Target, a bacterial mRNA interferase toxin of the RelE/StbE family (type II toxin-antitoxin system): MAGYSIFFRKSVEKDLSGIPKKDVMKILGRIKDLENDPRPPGSEKLTGQERYRLRQRKYRIVYTIQDDELTVWIVTIGHGKDVYR

Starting binder, a 123-residue nanobody: AVQLQASGGGFVQPGGSLRLSCAASGFTFALYAMGWFRQAPGKEREFVSAILGWNGDTYYADSVKGRFTISRDNSKNTVYLQMNSLRAEDTATYYCAARLGRVDDSADGYDYWGQGTQVTVSS

Predicted structure:
């Protein structure tokens, strides 16, 4: 079946700085699941764009999907309010 | 394009040492666990060692613990395997692999694979 490749925008490493390592590992595990299903339960398509949002506990993962290239780009990762995206 | 290029293999006497390198490109290296697997002719590929990207925690198969040391340099996108006290049973093709996030001792979880480098320990 479709296997998506995951790529990260350069700023995502900085987004993850300051997040406890245990939480980072869970966030990355959630992201890895997108390889098999880029639109899992709990994923929301953001209005007017090819952008999607997932929650992992108090964190928000914003990403894009390029189905033609079987590619997911992680755009931002932030705390639970949109003001930090 | 993603590339993993393993190098540093060769011929060595029992008790000798080798240092393997794996240079990576095309993905966010710091977020990937890096692993080493090996495969001898006629055998299944087996886990050797792995290292987390985020905090550098290391993992070893029982058969290599105390003899092999894995390390990484995120500024050079390179993972290393220092192999000491080599034995004939360490003879194999060694492959590096990358997995997003956590370590896995199963090959099935790894996203990217290198071509391998041959290690031969001759008696």
């Amino acid at each position: 079946m479709a296997g998506y490749s995951i790529f990260f925008r350069k700023s995502v490493e900085k987004d993850l700085s300051g997040i406890p390592k245990k939480d980072v590992m869970k966030i990355l595990g959630r992201i890895k699941d997108l390889e098999n299903d880029p639109r899992p339960p709990g994923s929301e398509k953001l209005t007017g764009q090819e952008r999607y949002r997932l929650r992992q506990r108090k964190y928000r993962i914003v990403y894009t999907i390029q189905d033609d290239e079987l590619t997911v780009w992680i755009v931002t990762i932030g705390h639970g309010k949109d003001v930090y995206r | 394009a993603v590339q993993l290029q393993a190098s540093g293999g060769g011929f060595v006497q029992p008790g000798g040492s080798l240092r393997l390198s794996c240079a990576a490109s095309g993905f966010t290296f710091a977020l990937y666990a890096m692993g080493w697997f090996r495969q001898a002719p006629g055998k299944e590929r087996e886990f050797v060692s792995a290292i987390l990207g985020w905090n550098g925690d290391t993992y070893y198969a029982d058969s290599v613990k105390g003899r092999f040391t894995i390390s990484r340099d995120n500024s050079k996108n390179t993972v290393y395997l220092q192999m000491n006290s080599l034995r004939a049973e360490d003879t194999a093709t060694y492959y590096c692999a990358a997995r997003l996030g956590r370590v896995d001792d199963s090959a099935d979880g790894y996203d990217y694979w290198g071509q391998g480098t041959q290690v031969t320990v001759s008696s």

The site combined a target strand carrying I6, F7 and F8 with helical residues between E13 and E35. In the binder's CDR1, T28 rested against target F8 and E13, and L31 against target F8, L16 and L28. In CDR2, W54 covered target L16, K21, V24 and M25, while N55 also met K21. In CDR3, L100 lay against target F8, I31 and K32. That lysine also touched binder R99, formed a salt bridge with binder D111 and hydrogen-bonded to the backbone of binder G109.

Numbering is sequential along each chain and follows no antibody scheme. Nothing here was measured; all structures and outcomes are predictions. Each variant was made from, and compared with, the best design so far, called the incumbent.

In the presence of W54Y, N55A and D108S, predicted binding appeared diminished. The first two changes shrank side chains facing target K21, while binder D108 had no lasting contact. The variant could not be placed reliably on the target, and no single change could be blamed.

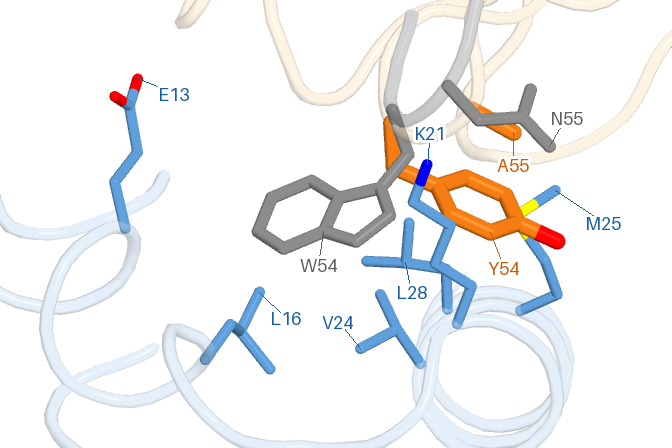
W54Y and N55A overlaid on the earlier pose near target E13, L16, K21, V24 and M25, with old side chains gray, new ones orange and target residues blue. Only one of the repeated predictions is pictured each time, with dashes for its possible hydrogen bonds; the text follows the consensus of the predictions, so the two can differ.

The A30H variant showed enhanced predicted binding. Alanine in this CDR1 position had only grazed target E13, whereas histidine settled against it, plausibly because a longer, polar side chain could reach the glutamate. A30H was carried forward.

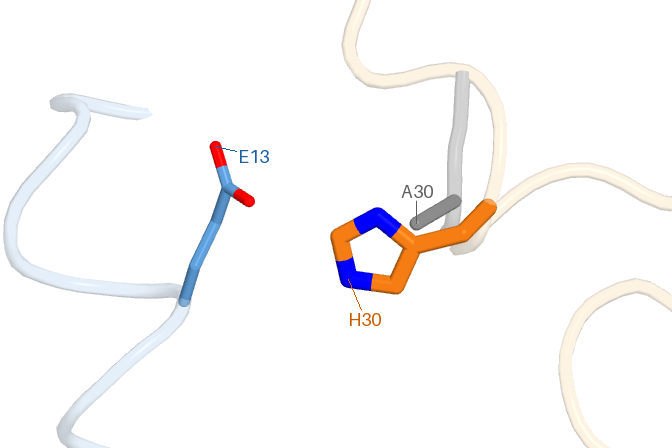
A30H beside target E13.

With G26E, N55T and G109A in place, the binder was predicted to underperform the incumbent by a wide margin. Binder G26 and N55 had only brushed target F7 and K21, respectively, but the G109 backbone had bonded to target K32. Replacing a glycine can restrict a loop's shape, though without a dependable pose the cause stayed open.

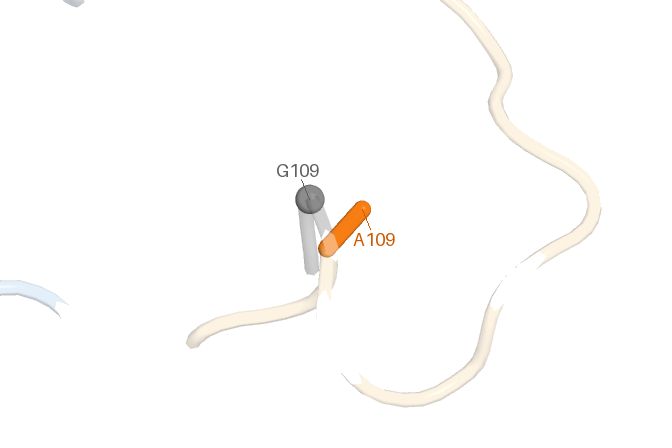
G109A, with no target residue near enough to be drawn.

In comparison to the incumbent, the binder carrying W54Y alone showed essentially no change in predicted affinity. Tyrosine kept the contact with target K21 but gave up V24 and M25, suggesting that tryptophan's broad coverage was dispensable. The incumbent stayed.

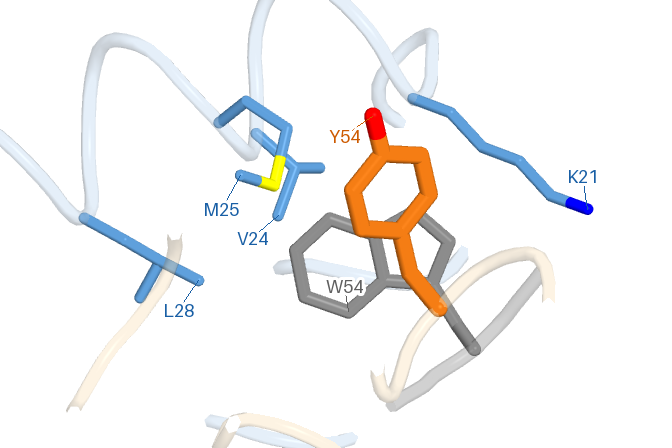
W54Y with target K21, V24, M25 and L28.

Per the model, R99Y probably lowered affinity sharply. The CDR3 arginine had lain against target K32 despite their shared positive charge, and tyrosine left no trustworthy pose. Arginine's flexible chain may have provided packing or loop support that outweighed the repulsion.

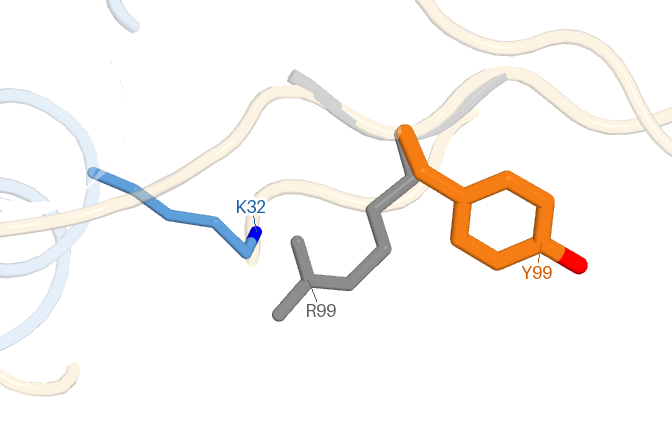
R99Y overlaid on the earlier pose beside target K32.

With R99E, L100I and D111S in place, predicted binding fell steeply. Glutamate offered target K32 an opposite charge, but serine removed that lysine's existing salt-bridge partner, and isoleucine reshaped the side chain lying on target I6, F8, I31 and K32. No reliable pose emerged, and these effects could not be separated.

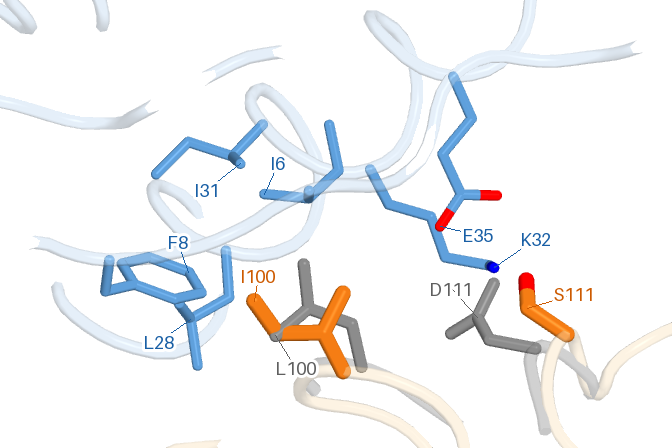
L100I and D111S overlaid on the earlier pose with target I6, F8, I31, K32 and E35.

In the presence of H30S, W54F and R102S, predicted binding appeared enhanced. Binder S30 replaced histidine's packing with a hydrogen bond to target E13, a natural pairing of hydroxyl and carboxylate. F54 retained target K21, V24 and M25 with a smaller ring, and binder position 102 still only skimmed M25. Credit belonged to the set, and all three were carried forward.

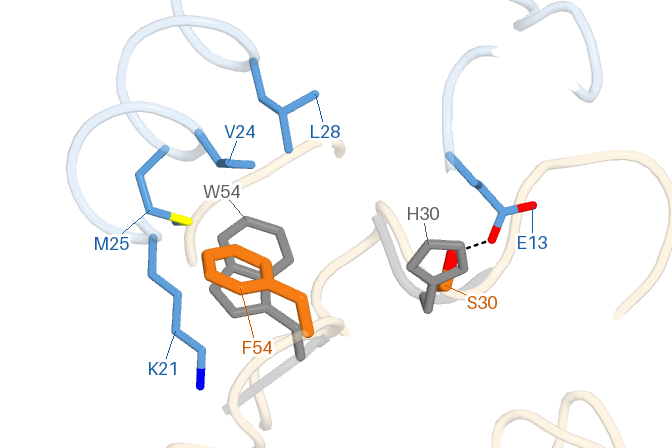
W54F and H30S with target E13, K21, V24, M25 and L28.

The G101P variant showed greatly diminished predicted binding. This CDR3 glycine had sat at the edge of target M25 and L28, and the variant could not be positioned with confidence. Proline's constrained backbone may have distorted the loop presenting binder L100.

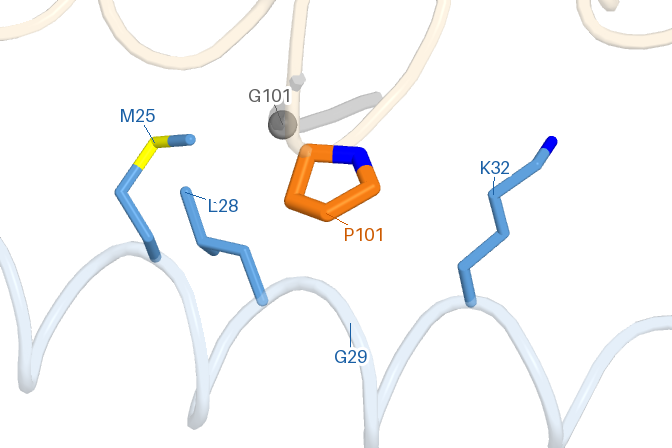
G101P with target M25, L28, G29 and K32.

With T28M, L31A and G101V in place, the binder was predicted to underperform the incumbent. Methionine added target F8 and V12 to its E13 contact, valine leaned on target L28 and K32, and alanine fell short of target L16. Binder L100 gained a backbone hydrogen bond to K32 but left target I31, while binder R99 and G109 lost their hold on K32. The new contacts apparently did not repay those lost.

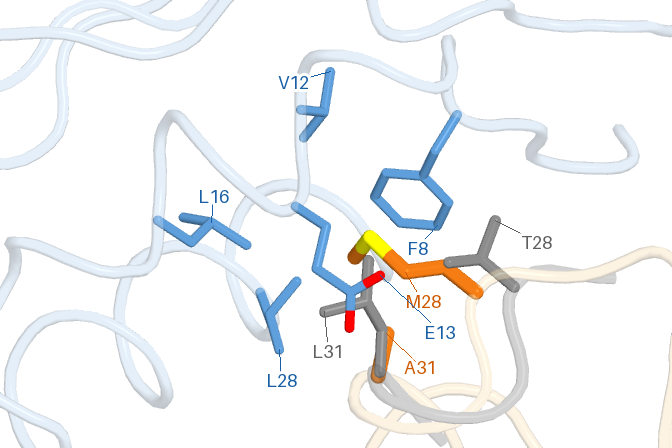
T28M and L31A with target F8, V12, E13, L16 and L28.

In comparison to the incumbent, the binder carrying L100N showed a large loss of predicted affinity. Leucine had nestled against target F8, I31 and K32. In a different pose, asparagine met target F7 and F8 and hydrogen-bonded to the F8 backbone. A polar amide was probably a poor substitute on this largely hydrophobic patch.

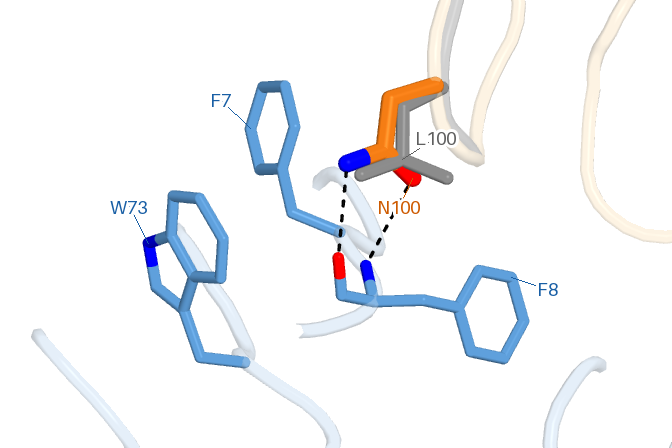
L100N with target F7, F8 and W73, the old binder overlaid on the new pose.

Per the model, G101Y probably lowered affinity severely. Glycine's light contact with target M25 and L28 gave way to an uncertain placement. Together with the proline result, this suggested that the loop needed glycine's small size or backbone freedom.

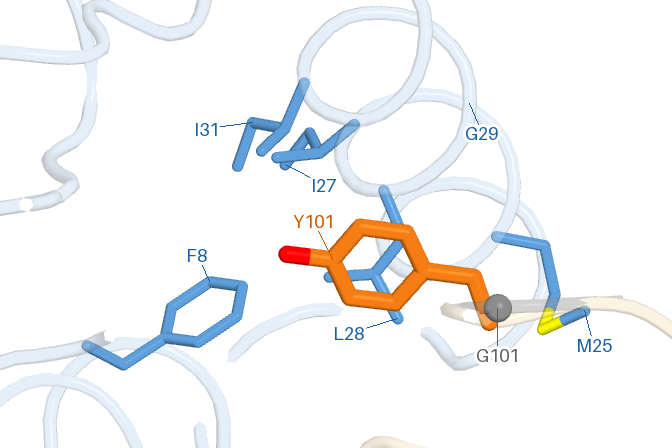
G101Y overlaid on the earlier pose with target F8, M25, I27, L28, G29 and I31.

With F54V in place, predicted binding rose. Valine touched target K21, V24 and M25 just as phenylalanine had, so the contacts alone did not explain the gain. A compact hydrophobic group may have fitted the helix surface more comfortably. F54V was carried forward.

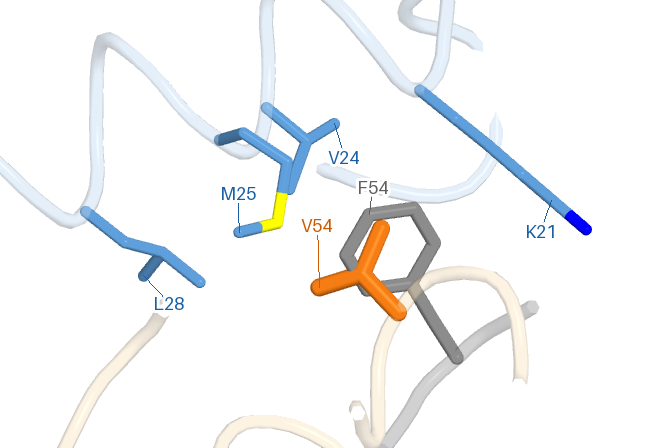
F54V with target K21, V24, M25 and L28.

In the presence of V54D, predicted binding appeared diminished. Aspartate lost target V24 and M25 and scarcely reached K21. Binder L52 also left M25, although binder N55 gained packing and a hydrogen bond with K21. Since tyrosine had shed V24 and M25 without penalty, the likelier cost was placing a charge beside these nonpolar residues.

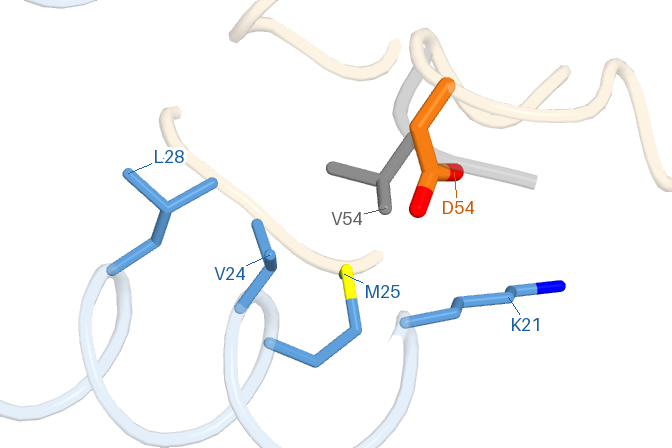
V54D with target K21, V24, M25 and L28.

The variant combining L100Y, S102G and Y112F showed greatly diminished predicted binding. Binder S102 had been marginal to target M25, and Y112 to target I6 and F7, whereas L100 had been central to the interface. Tyrosine's bulk at position 100 was therefore the main suspect, but it was not tested alone and no credible pose was obtained.

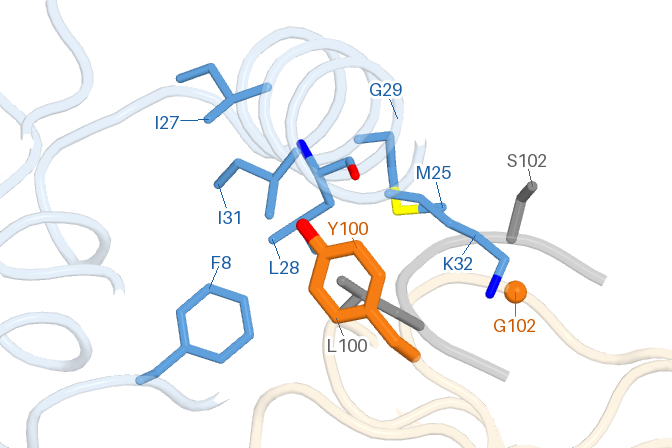
L100Y and S102G with target F8, M25, L28, I31 and K32.

With L31Y, V54Y and N55A in place, the binder was predicted to trail far behind the incumbent. Binder Y31 kept target F8, L16 and L28, but binder T28 and S30 both lost target E13, perhaps because the larger ring displaced CDR1. In CDR2, Y54 missed target M25 and A55 made no consistent contact, so the blame could not be assigned to one change.

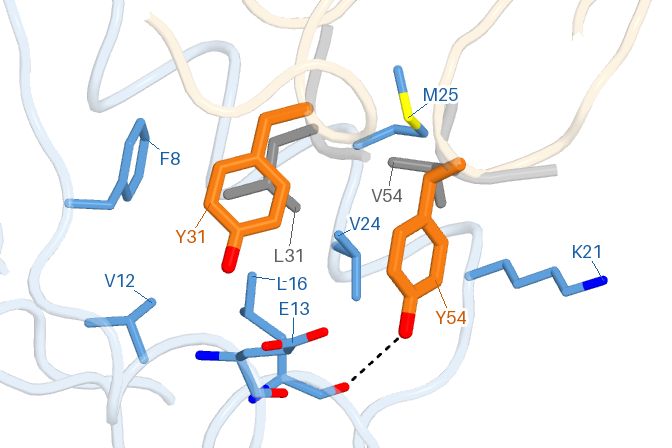
V54Y and L31Y with target F8, E13, L16, K21, V24 and M25.

In comparison to the incumbent, the binder carrying T28Y showed a large loss of predicted affinity. Tyrosine left target E13 for F8, R9 and K10, hydrogen-bonding to the K10 backbone. Those additions did not explain the drop, though a compact residue beside E13 may have been worth more than a longer reach.

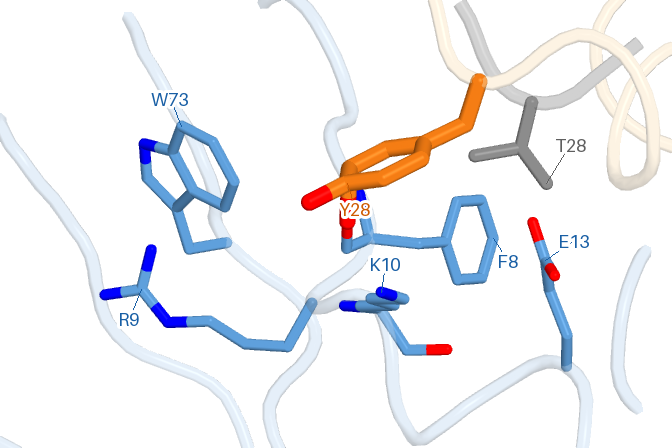
T28Y with target F8, R9, K10, E13 and W73.

Per the model, V54Q, D111Q and Y112V together probably lowered affinity substantially. They put a polar group by target V24 and M25, removed the charge paired with target K32 and trimmed a residue bordering target I6 and F7. The pose was too uncertain to show which mattered most.

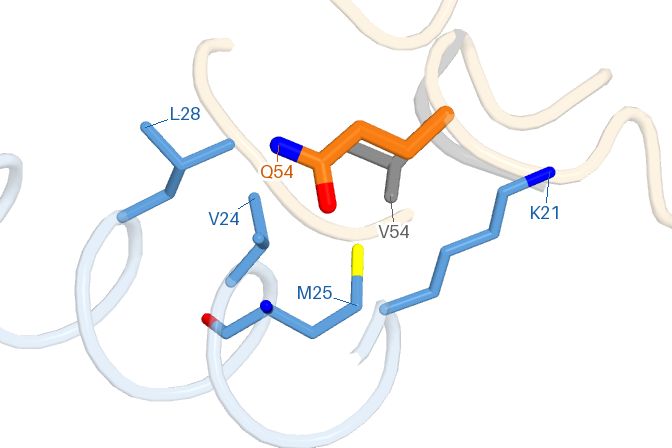
V54Q overlaid on the earlier pose with target K21, V24, M25 and L28.

The best design carried A30S, W54V and R102S relative to the start. It was predicted to bind far better than the start, with a confidently modelled interface.

Final binder: AVQLQASGGGFVQPGGSLRLSCAASGFTFSLYAMGWFRQAPGKEREFVSAILGVNGDTYYADSVKGRFTISRDNSKNTVYLQMNSLRAEDTATYYCAARLGSVDDSADGYDYWGQGTQVTVSS

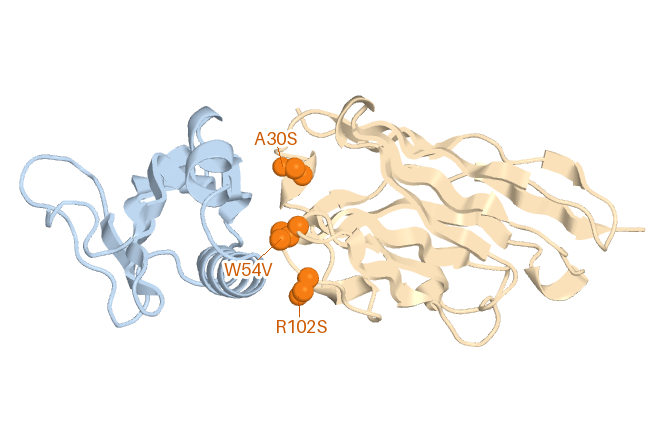
The final complex, with the target pale blue, the binder pale orange and side chains that differ from the start as orange spheres.

Against this target, the predictions favored moderately sized aliphatic side chains at the core: binder L31 on target F8, L16 and L28, binder L100 on target I6, F8, I31 and K32, and binder V54 on target K21, V24 and M25, with binder L52 also on M25. Small hydroxyl-bearing residues, T28 and S30, suited the binder's edge by target E13. Around target K32, the favored arrangement kept binder R99, the G109 backbone bond and the D111 salt bridge, although the last two were never changed in isolation. On the binder, the predictions argued for keeping G101 and for avoiding tyrosine at 28 or 99, aspartate at 54 and asparagine at 100, even where such a change offered a new hydrogen bond.